Side-chain preferences of a nanobody modelled against a Mov34/MPN/PAD-1 family protein

A site that mixes exposed hydrophobic groups with charged ones poses a double problem: a binder must cover the nonpolar surface closely while leaving nearby charges either paired or in water. The target here, a Mov34/MPN/PAD-1 family protein from an uncultured bacterium, presents such a surface to a 118-residue nanobody. Every structure and outcome described below is a computational prediction, and none is a measurement.

Target sequence: MEIEREVYRQIVGEANGAAPLECSGYLAGVGKKITHAYPMKNMDQSRVHFSLDPGEQFATIKKIRKEKLKVLAVYHSHPETPARPSEEDIRLAYDSEISYVIVSLCGEREAVRSYQIHNGQATPEELTIL

Starting nanobody sequence: QVQLQESGGGLVQAGGSLRLSCAASAAGVRLAFMGWYRQAPGKERAAAAAAVGDRPIYAADSVKGRFTISRDNAKNTVYLQMNSLKPEDTAVYYCAAGRNYYIVPEYWGQGTQVTVSS

Here is the predicted structure of the unmutated complex.
Amino acid sequence: MEIEREVYRQIVGEANGAAPLECSGYLAGVGKKITHAYPMKNMDQSRVHFSLDPGEQFATIKKIRKEKLKVLAVYHSHPETPARPSEEDIRLAYDSEISYVIVSLCGEREAVRSYQIHNGQATPEELTIL
Amino acid sequence: QVQLQESGGGLVQAGGSLRLSCAASAAGVRLAFMGWYRQAPGKERAAAAAAVGDRPIYAADSVKGRFTISRDNAKNTVYLQMNSLKPEDTAVYYCAAGRNYYIVPEYWGQGTQVTVSS
């Protein structure tokens, strides 16, 4: 998975701006290259999982398709925990081909990690900043 | 294969109540969430309420305190209790479900009409 540097900076900026609350949204692009971020309101203020606004989600995916892009990942931030999916993140992400990108602010600097989640197991995925 | 069947729609006077039901035929498929979407005339389909397991996780601001979602996981059935109905609640109500909450619902019902007269 590749991500454009400006998109990388955008999602890190969103995470810092929303802290201590989680931010979230979709990452879209072509092939395995992320070229756009679509921020969405996190409806759940829990620090252990996040929830997208289902109405905003529907409209956002329609917009992405209209722009000839694909949803490549869902992203959210961990203001106080490492860039690893929680048990709840894994449970809610079951059986999908999209990636799960986590922006962690818990260390001295941000950490951004990408995962595939299949059959209740999270596997790290390489994320290359262009 | 998952199929969703809505029931309980109809015509009701403002201030009245309706209870919608949605049964899922989902042999061998675990549904992470179920919810209710609605489409008013001339508007985009929008989420009204949703649940993960038996826990409500979402209610639109326009329906908070009036609509209650509940789910019977043993029967793969979700309910929407609609109280204090307003003419603005007039819409086609769609049951939706999915295995992955973080993307659009994978499965949709045919919809049931709710009409609230003044």

Residues are numbered sequentially along each chain, without an antibody numbering scheme. Each trial modifies the best design so far and is compared with it.

Trial 1 puts proline in place of Val104 in the binder's CDR3, where valine rests against target Gln57, Phe58 and Ile61. The substitution is predicted to be advantageous and is carried forward. Proline touches the same residues, while binder Arg99 gains backbone hydrogen bonds to target Tyr94 and Asp95. Since the ring restricts backbone rotation, it may hold the loop in a shape that suits the site.

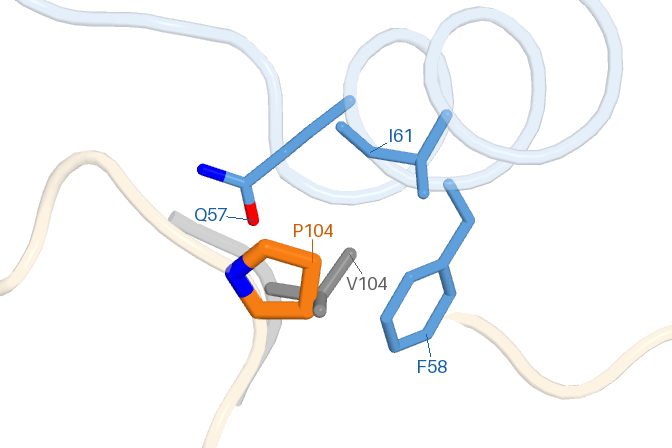
Proline in place of Val104 near target Gln57, Phe58 and Ile61, with the old side chain gray, the new one orange and target residues blue. The close-ups each come from a single predicted structure, whose polar contacts are dashed; a bond that most other predictions lack is treated as absent in the text.

In trial 2, aspartate stands in place of CDR2 Arg55, which forms a salt bridge with target Glu88 but lies near the positively charged target Arg91. The change is predicted to be tolerated, without gain, and arginine stays. Aspartate pairs with Arg91 instead, so one salt bridge probably just replaces another.

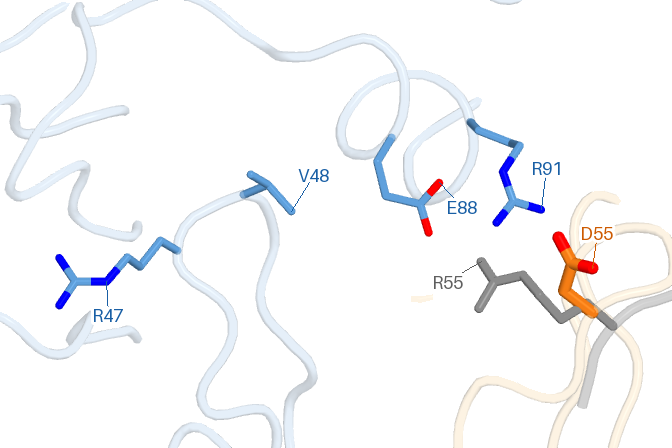
Aspartate in place of Arg55, with target Arg47, Val48, Glu88 and Arg91.

Trial 3 introduces aspartate in place of CDR3 Pro105, which lies against target Phe58. Predicted binding is stronger, and this becomes the best design so far. Aspartate forms a salt bridge with target Arg65, the binder settles into a different position, and its framework Glu44 reaches target Lys66. Better charge pairing along this basic stretch of helix is the likely benefit.

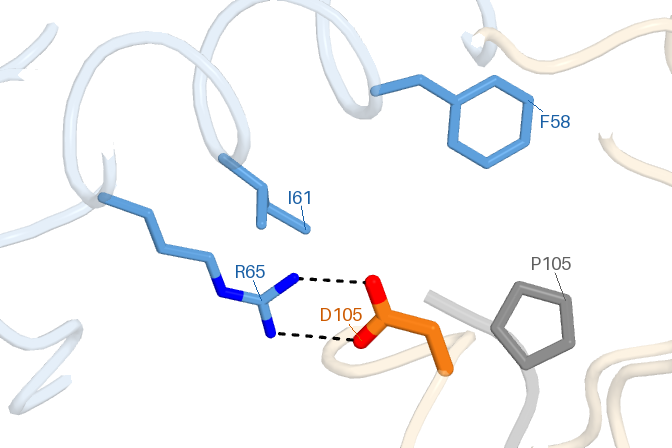
Aspartate in place of Pro105, with target Phe58, Ile61 and Arg65.

Trial 4 combines tryptophan in place of CDR3 Tyr101 with tyrosine in place of Asp105. Tyr101 contacts target Leu92 and hydrogen-bonds through its backbone to that residue and target Gln57; Asp105 pairs with target Arg65. The pair is predicted to be severely damaging and is discarded. Tryptophan keeps the old contacts, and the new tyrosine lies along target Gln57, Phe58 and Ile61, but the salt bridges to Arg65 and Lys66 disappear. Lost charge pairing may be responsible, although the tryptophan's bulk could also contribute.

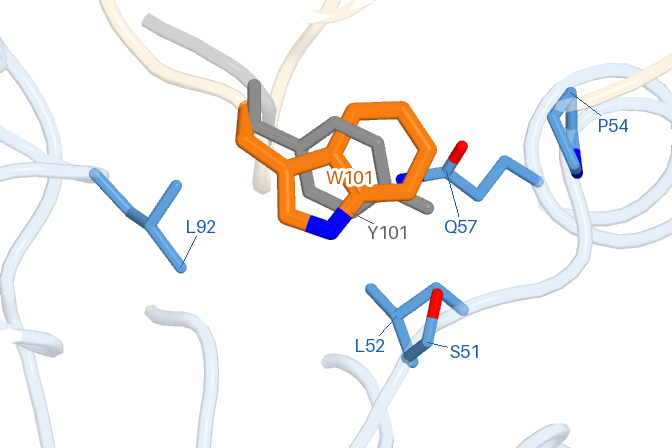
Tryptophan in place of Tyr101, with target Ser51, Leu52, Pro54, Gln57 and Leu92.

Trial 5 tests isoleucine in place of CDR2 Ala50, which touches target Phe58, together with leucine in place of CDR3 Tyr102, which nestles among target Leu52, Val74, Leu92, Ala93 and Tyr100. The design underperforms greatly in silico and is dropped. Isoleucine only grazes target Pro54. Leucine keeps Val74 and Tyr100 and adds target Ile98, but loses Leu52, Leu92 and Ala93. It may be too small for this hydrophobic pocket, though the two effects cannot be separated.

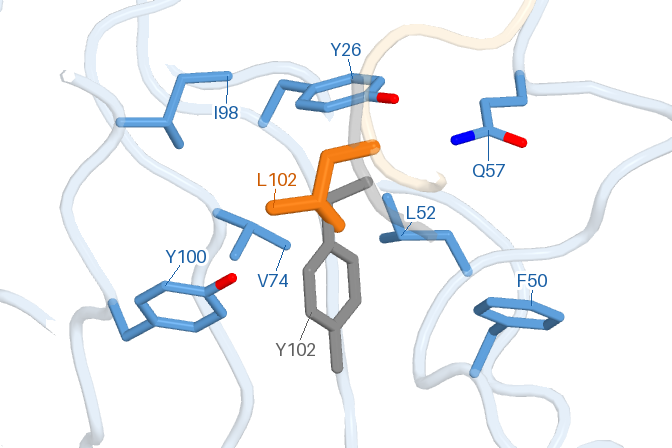
Leucine in place of Tyr102, with target Tyr26, Phe50, Leu52, Gln57, Val74, Ile98 and Tyr100.

Trial 6 uses leucine in place of CDR1 Ala32, which has no consistent contact with the target. This is computed to be favorable, and leucine is retained. The longer side chain reaches target Leu92, plausibly burying more nonpolar surface while leaving the other contacts intact.

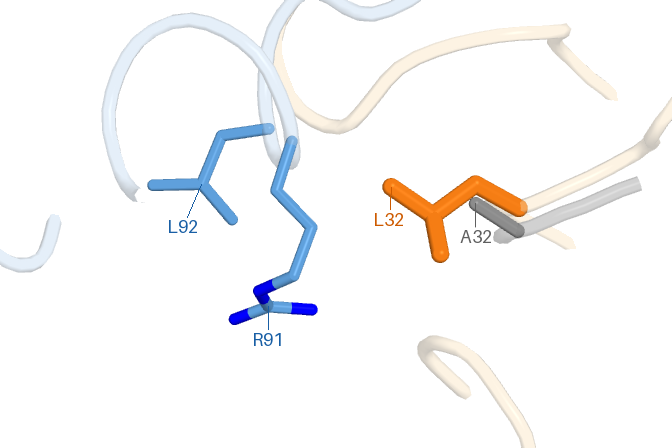
Leucine in place of Ala32, with target Arg91 and Leu92.

Trial 7 has serine in place of CDR1 Arg30, which leans on target Tyr94, and alanine in place of Tyr101. That tyrosine now touches target Leu52 and Leu92 and hydrogen-bonds to the Leu52 backbone. Predicted binding is essentially unchanged, and neither substitution is adopted. Serine scarcely reaches Tyr94, while alanine touches target Phe50 and Leu92 and preserves the backbone hydrogen bonds to target Gln57 and Leu92. The main chain may matter more than the ring at position 101.

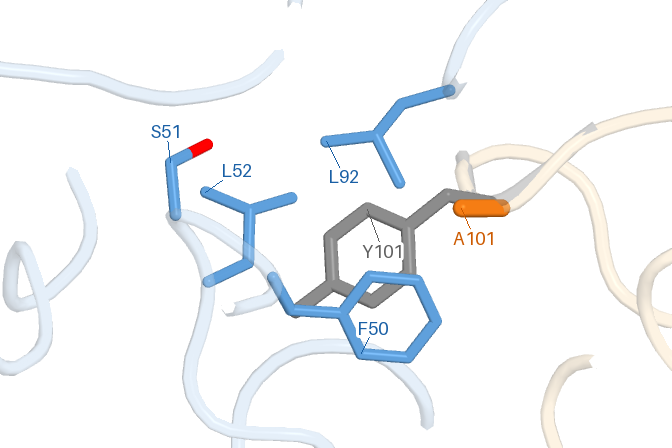
Alanine in place of Tyr101, with target Phe50, Ser51, Leu52 and Leu92.

Trial 8 tries leucine in place of Tyr101 alone, again replacing the ring that meets target Leu52 and Leu92. The substitution is expected to hurt, so tyrosine remains. Leucine still touches Leu92 but loses the backbone hydrogen bond to it, along with the Leu52 contacts, and neighboring binder Tyr102 parts from target Leu92 and Ala93. The branched side chain may displace the loop in a way that alanine does not.

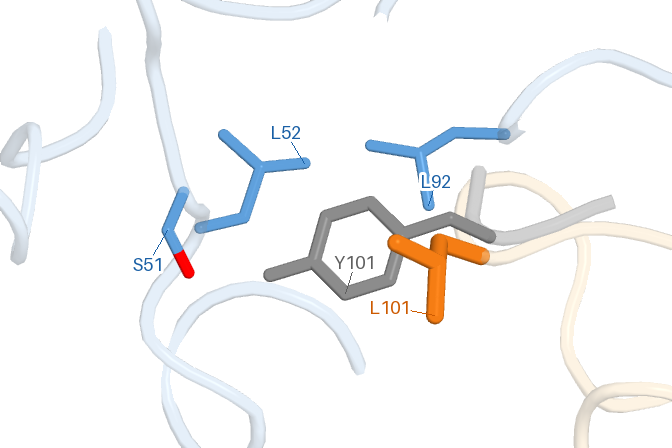
Leucine in place of Tyr101, with target Ser51, Leu52 and Leu92.

Trial 9 places leucine in place of CDR1 Phe33, a neighbor of target Phe58. The result is computed to be neutral, and the best design so far stands. Leucine only brushes target Gln57. Several binder residues lose touch with Phe58 while binder Asp105 and Trp108 gain it, suggesting that this ring can be covered in more than one way.

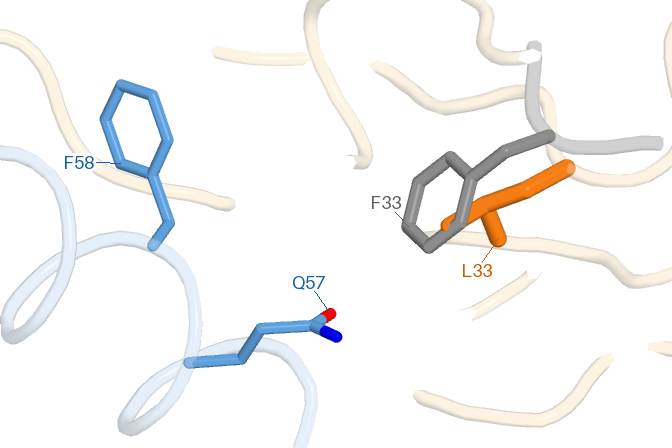
Leucine in place of Phe33, with target Gln57 and Phe58.

Trial 10 pairs alanine in place of Tyr101, beside target Leu52 and Leu92, with threonine in place of Pro104, beside target Phe58 and Ile61. Predicted binding is weaker, and the pair is set aside. Alanine keeps its backbone hydrogen bonds, but threonine makes only marginal contact with target Gln57 and Ile61. Because alanine was tolerated in trial 7, albeit with another partner, losing proline is the likelier cause.

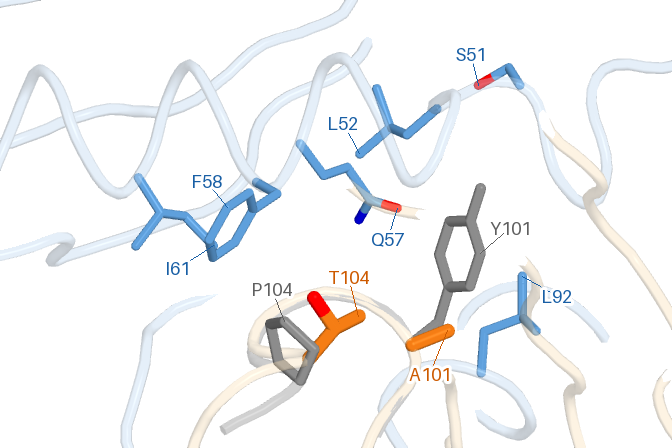
Alanine in place of Tyr101 and threonine in place of Pro104, with target Ser51, Leu52, Gln57, Phe58, Ile61 and Leu92.

In trial 11, isoleucine is put in place of Tyr102, whose ring contacts target Phe50, Leu52, Val74, Leu92, Ala93 and Tyr100. This is computed to be highly unfavorable and is not kept. Like leucine before it, isoleucine touches only target Val74, Ile98 and Tyr100, while retaining the backbone hydrogen bond to target Tyr26. This single substitution suggests that hydrophobicity is not enough: the pocket seems to need the reach and flat shape of an aromatic ring.

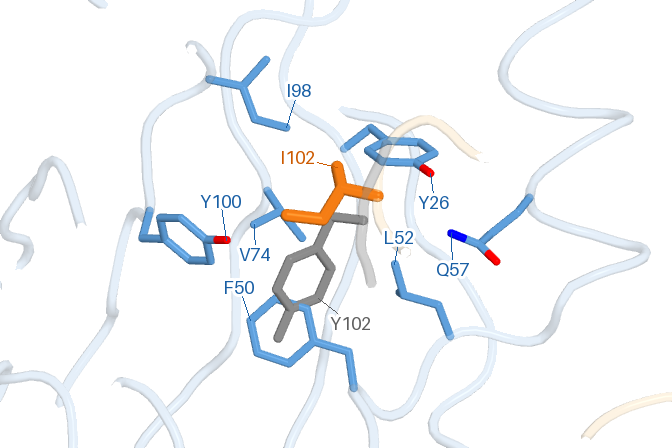
Isoleucine in place of Tyr102, with target Tyr26, Phe50, Leu52, Gln57, Val74, Ile98 and Tyr100.

Trial 12 puts asparagine in place of both CDR2 Tyr58, which covers target Pro54, Gly55 and Phe58, and Asp105, the partner of target Arg65. The variant underperforms in silico and goes no further. Binder Asn58 hardly meets target Met43 and Asp53, and Asn105 merely skims target Phe58. Asparagine resembles aspartate without its charge, so the missing salt bridge is a plausible cause, but not an isolated one.

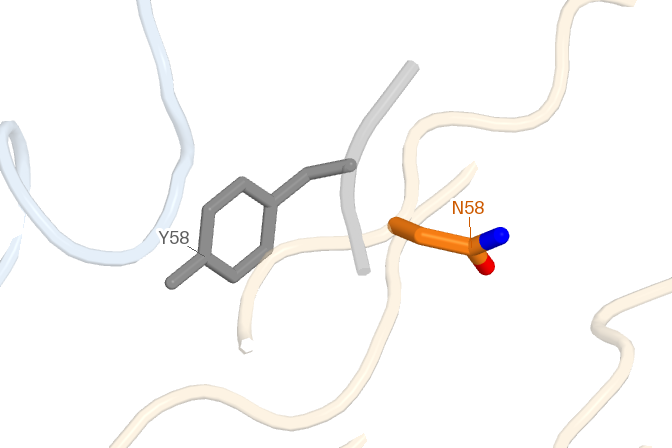
Asparagine in place of Tyr58, with the old binder overlaid on the new pose and no target residue near enough to draw.

Trial 13 takes isoleucine in place of Tyr58 and alanine in place of Asp105, again replacing the residues that face target Pro54, Gly55, Phe58 and Arg65. The combination is predicted to be damaging and is not adopted. Isoleucine has only a glancing contact with target Met43, and alanine makes no lasting contact. Once more, weaker predicted binding accompanies the loss of the Arg65 salt bridge.

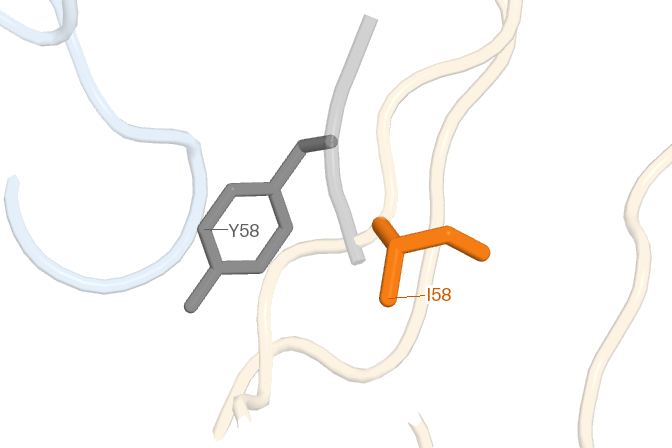
Isoleucine in place of Tyr58, with the old binder overlaid on the new pose and no target residue near enough to draw.

Trial 14 examines leucine in place of Tyr58 by itself, removing the ring from target Pro54, Gly55 and Phe58. The substitution is predicted to be tolerated but brings no advantage, so it is not retained. Leucine settles against target Met43, Asp53 and Pro54. The ring thus appears dispensable, which points toward Asp105 as the costlier loss in the two preceding trials.

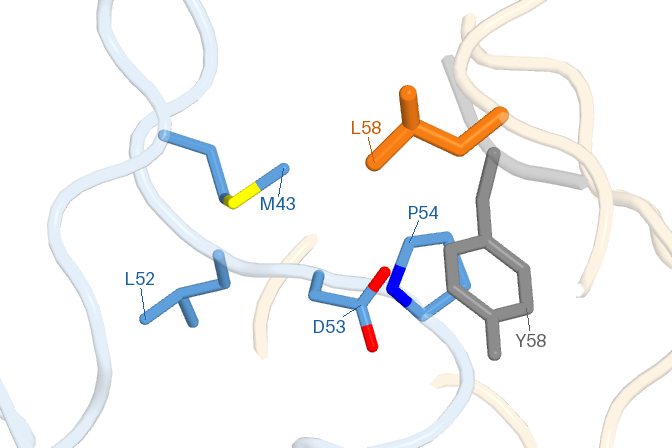
Leucine in place of Tyr58, with target Met43, Leu52, Asp53 and Pro54.

Trial 15 joins tyrosine in place of Phe33, which touches target Phe58, with leucine in place of Pro104, which touches target Phe58 and Ile61. Predicted binding is much weaker, and both are discarded. Tyrosine makes faint contact with target Pro54, leucine moves to target Pro54 and Gln57, and binder Tyr102 loses its backbone hydrogen bond to Gln57. A less constrained CDR3 could explain this, although the added hydroxyl may share the blame.

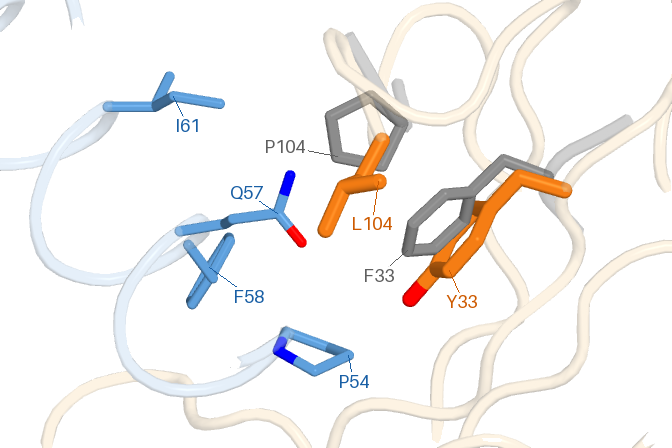
Leucine in place of Pro104 and tyrosine in place of Phe33, with target Pro54, Gln57, Phe58 and Ile61.

Trial 16 sets methionine in place of Pro104, the residue lying against target Phe58 and Ile61. This is computed to be unfavorable, and proline stays. Methionine contacts target Gln57 and Phe58 but not Ile61, and the backbone hydrogen bond from binder Tyr102 to Gln57 is lost again. Together with valine, threonine and leucine, it suggests that the compact, rigid ring is what suits this position.

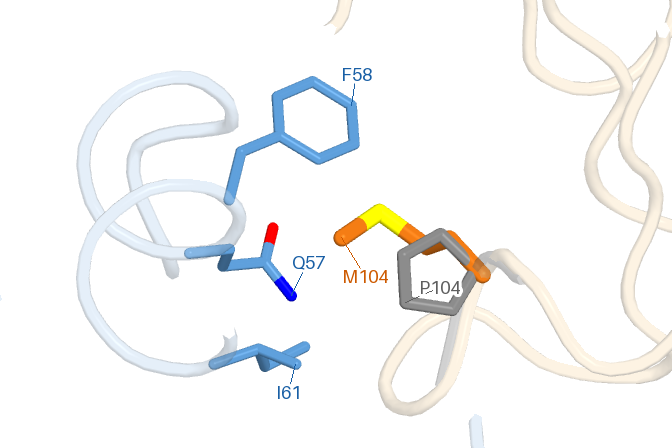
Methionine in place of Pro104, with target Gln57, Phe58 and Ile61.

Trial 17 brings isoleucine in place of Phe33, which contacts target Phe58, and proline in place of Tyr58, which contacts target Pro54, Gly55 and Phe58. The pair outperforms the best design so far in silico and is kept. Isoleucine has no steady partner and proline only skirts Pro54, while binder Arg45 now meets Phe58 and binder Ala47 and Ala50 meet Pro54. Smaller side chains may let these surfaces fit together better, but the contacts do not clearly explain the gain, and neither substitution can be credited alone.

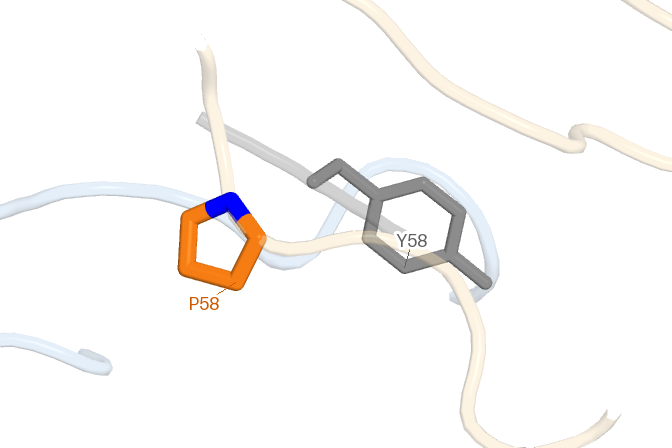
Proline in place of Tyr58, with the old binder overlaid on the new pose and no target residue near enough to draw.

The best design overall carries Leu32, Ile33, Pro58, Pro104 and Asp105. It far outperforms the starting nanobody in silico, and its interface is predicted with confidence.

Final nanobody sequence: QVQLQESGGGLVQAGGSLRLSCAASAAGVRLLIMGWYRQAPGKERAAAAAAVGDRPIPAADSVKGRFTISRDNAKNTVYLQMNSLKPEDTAVYYCAAGRNYYIPDEYWGQGTQVTVSS

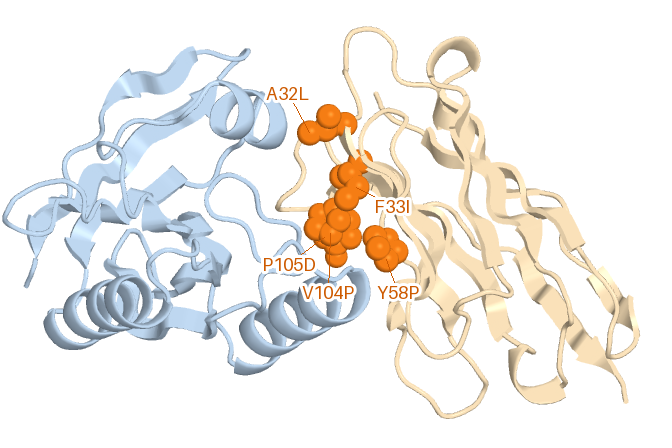
The whole final complex, with the target pale blue, the binder pale orange and side chains that differ from the start shown as orange spheres.

For this target, the predictions favor an interface centered on CDR3. Binder position 102 calls for tyrosine in the pocket formed by target Phe50, Val74, Leu92, Ala93 and Tyr100. Position 101 should preserve the backbone hydrogen bonds to target Gln57 and Leu92, as both tyrosine and alanine do. Proline is preferred at 104, against target Ile61, and leucine at 32, against target Leu92. Aspartate at 105 pairs with target Arg65, alongside binder Glu44 pairing with target Lys62 and Lys66. Framework Tyr37, Arg45 and Trp108 cover target Phe58, while binder positions 33 and 58 do not require aromatic rings and do best as isoleucine and proline together. The predictions argue against branched aliphatic residues at 102, leucine at 101, replacing the proline at 104 and, less directly, removing the negative charge at 105.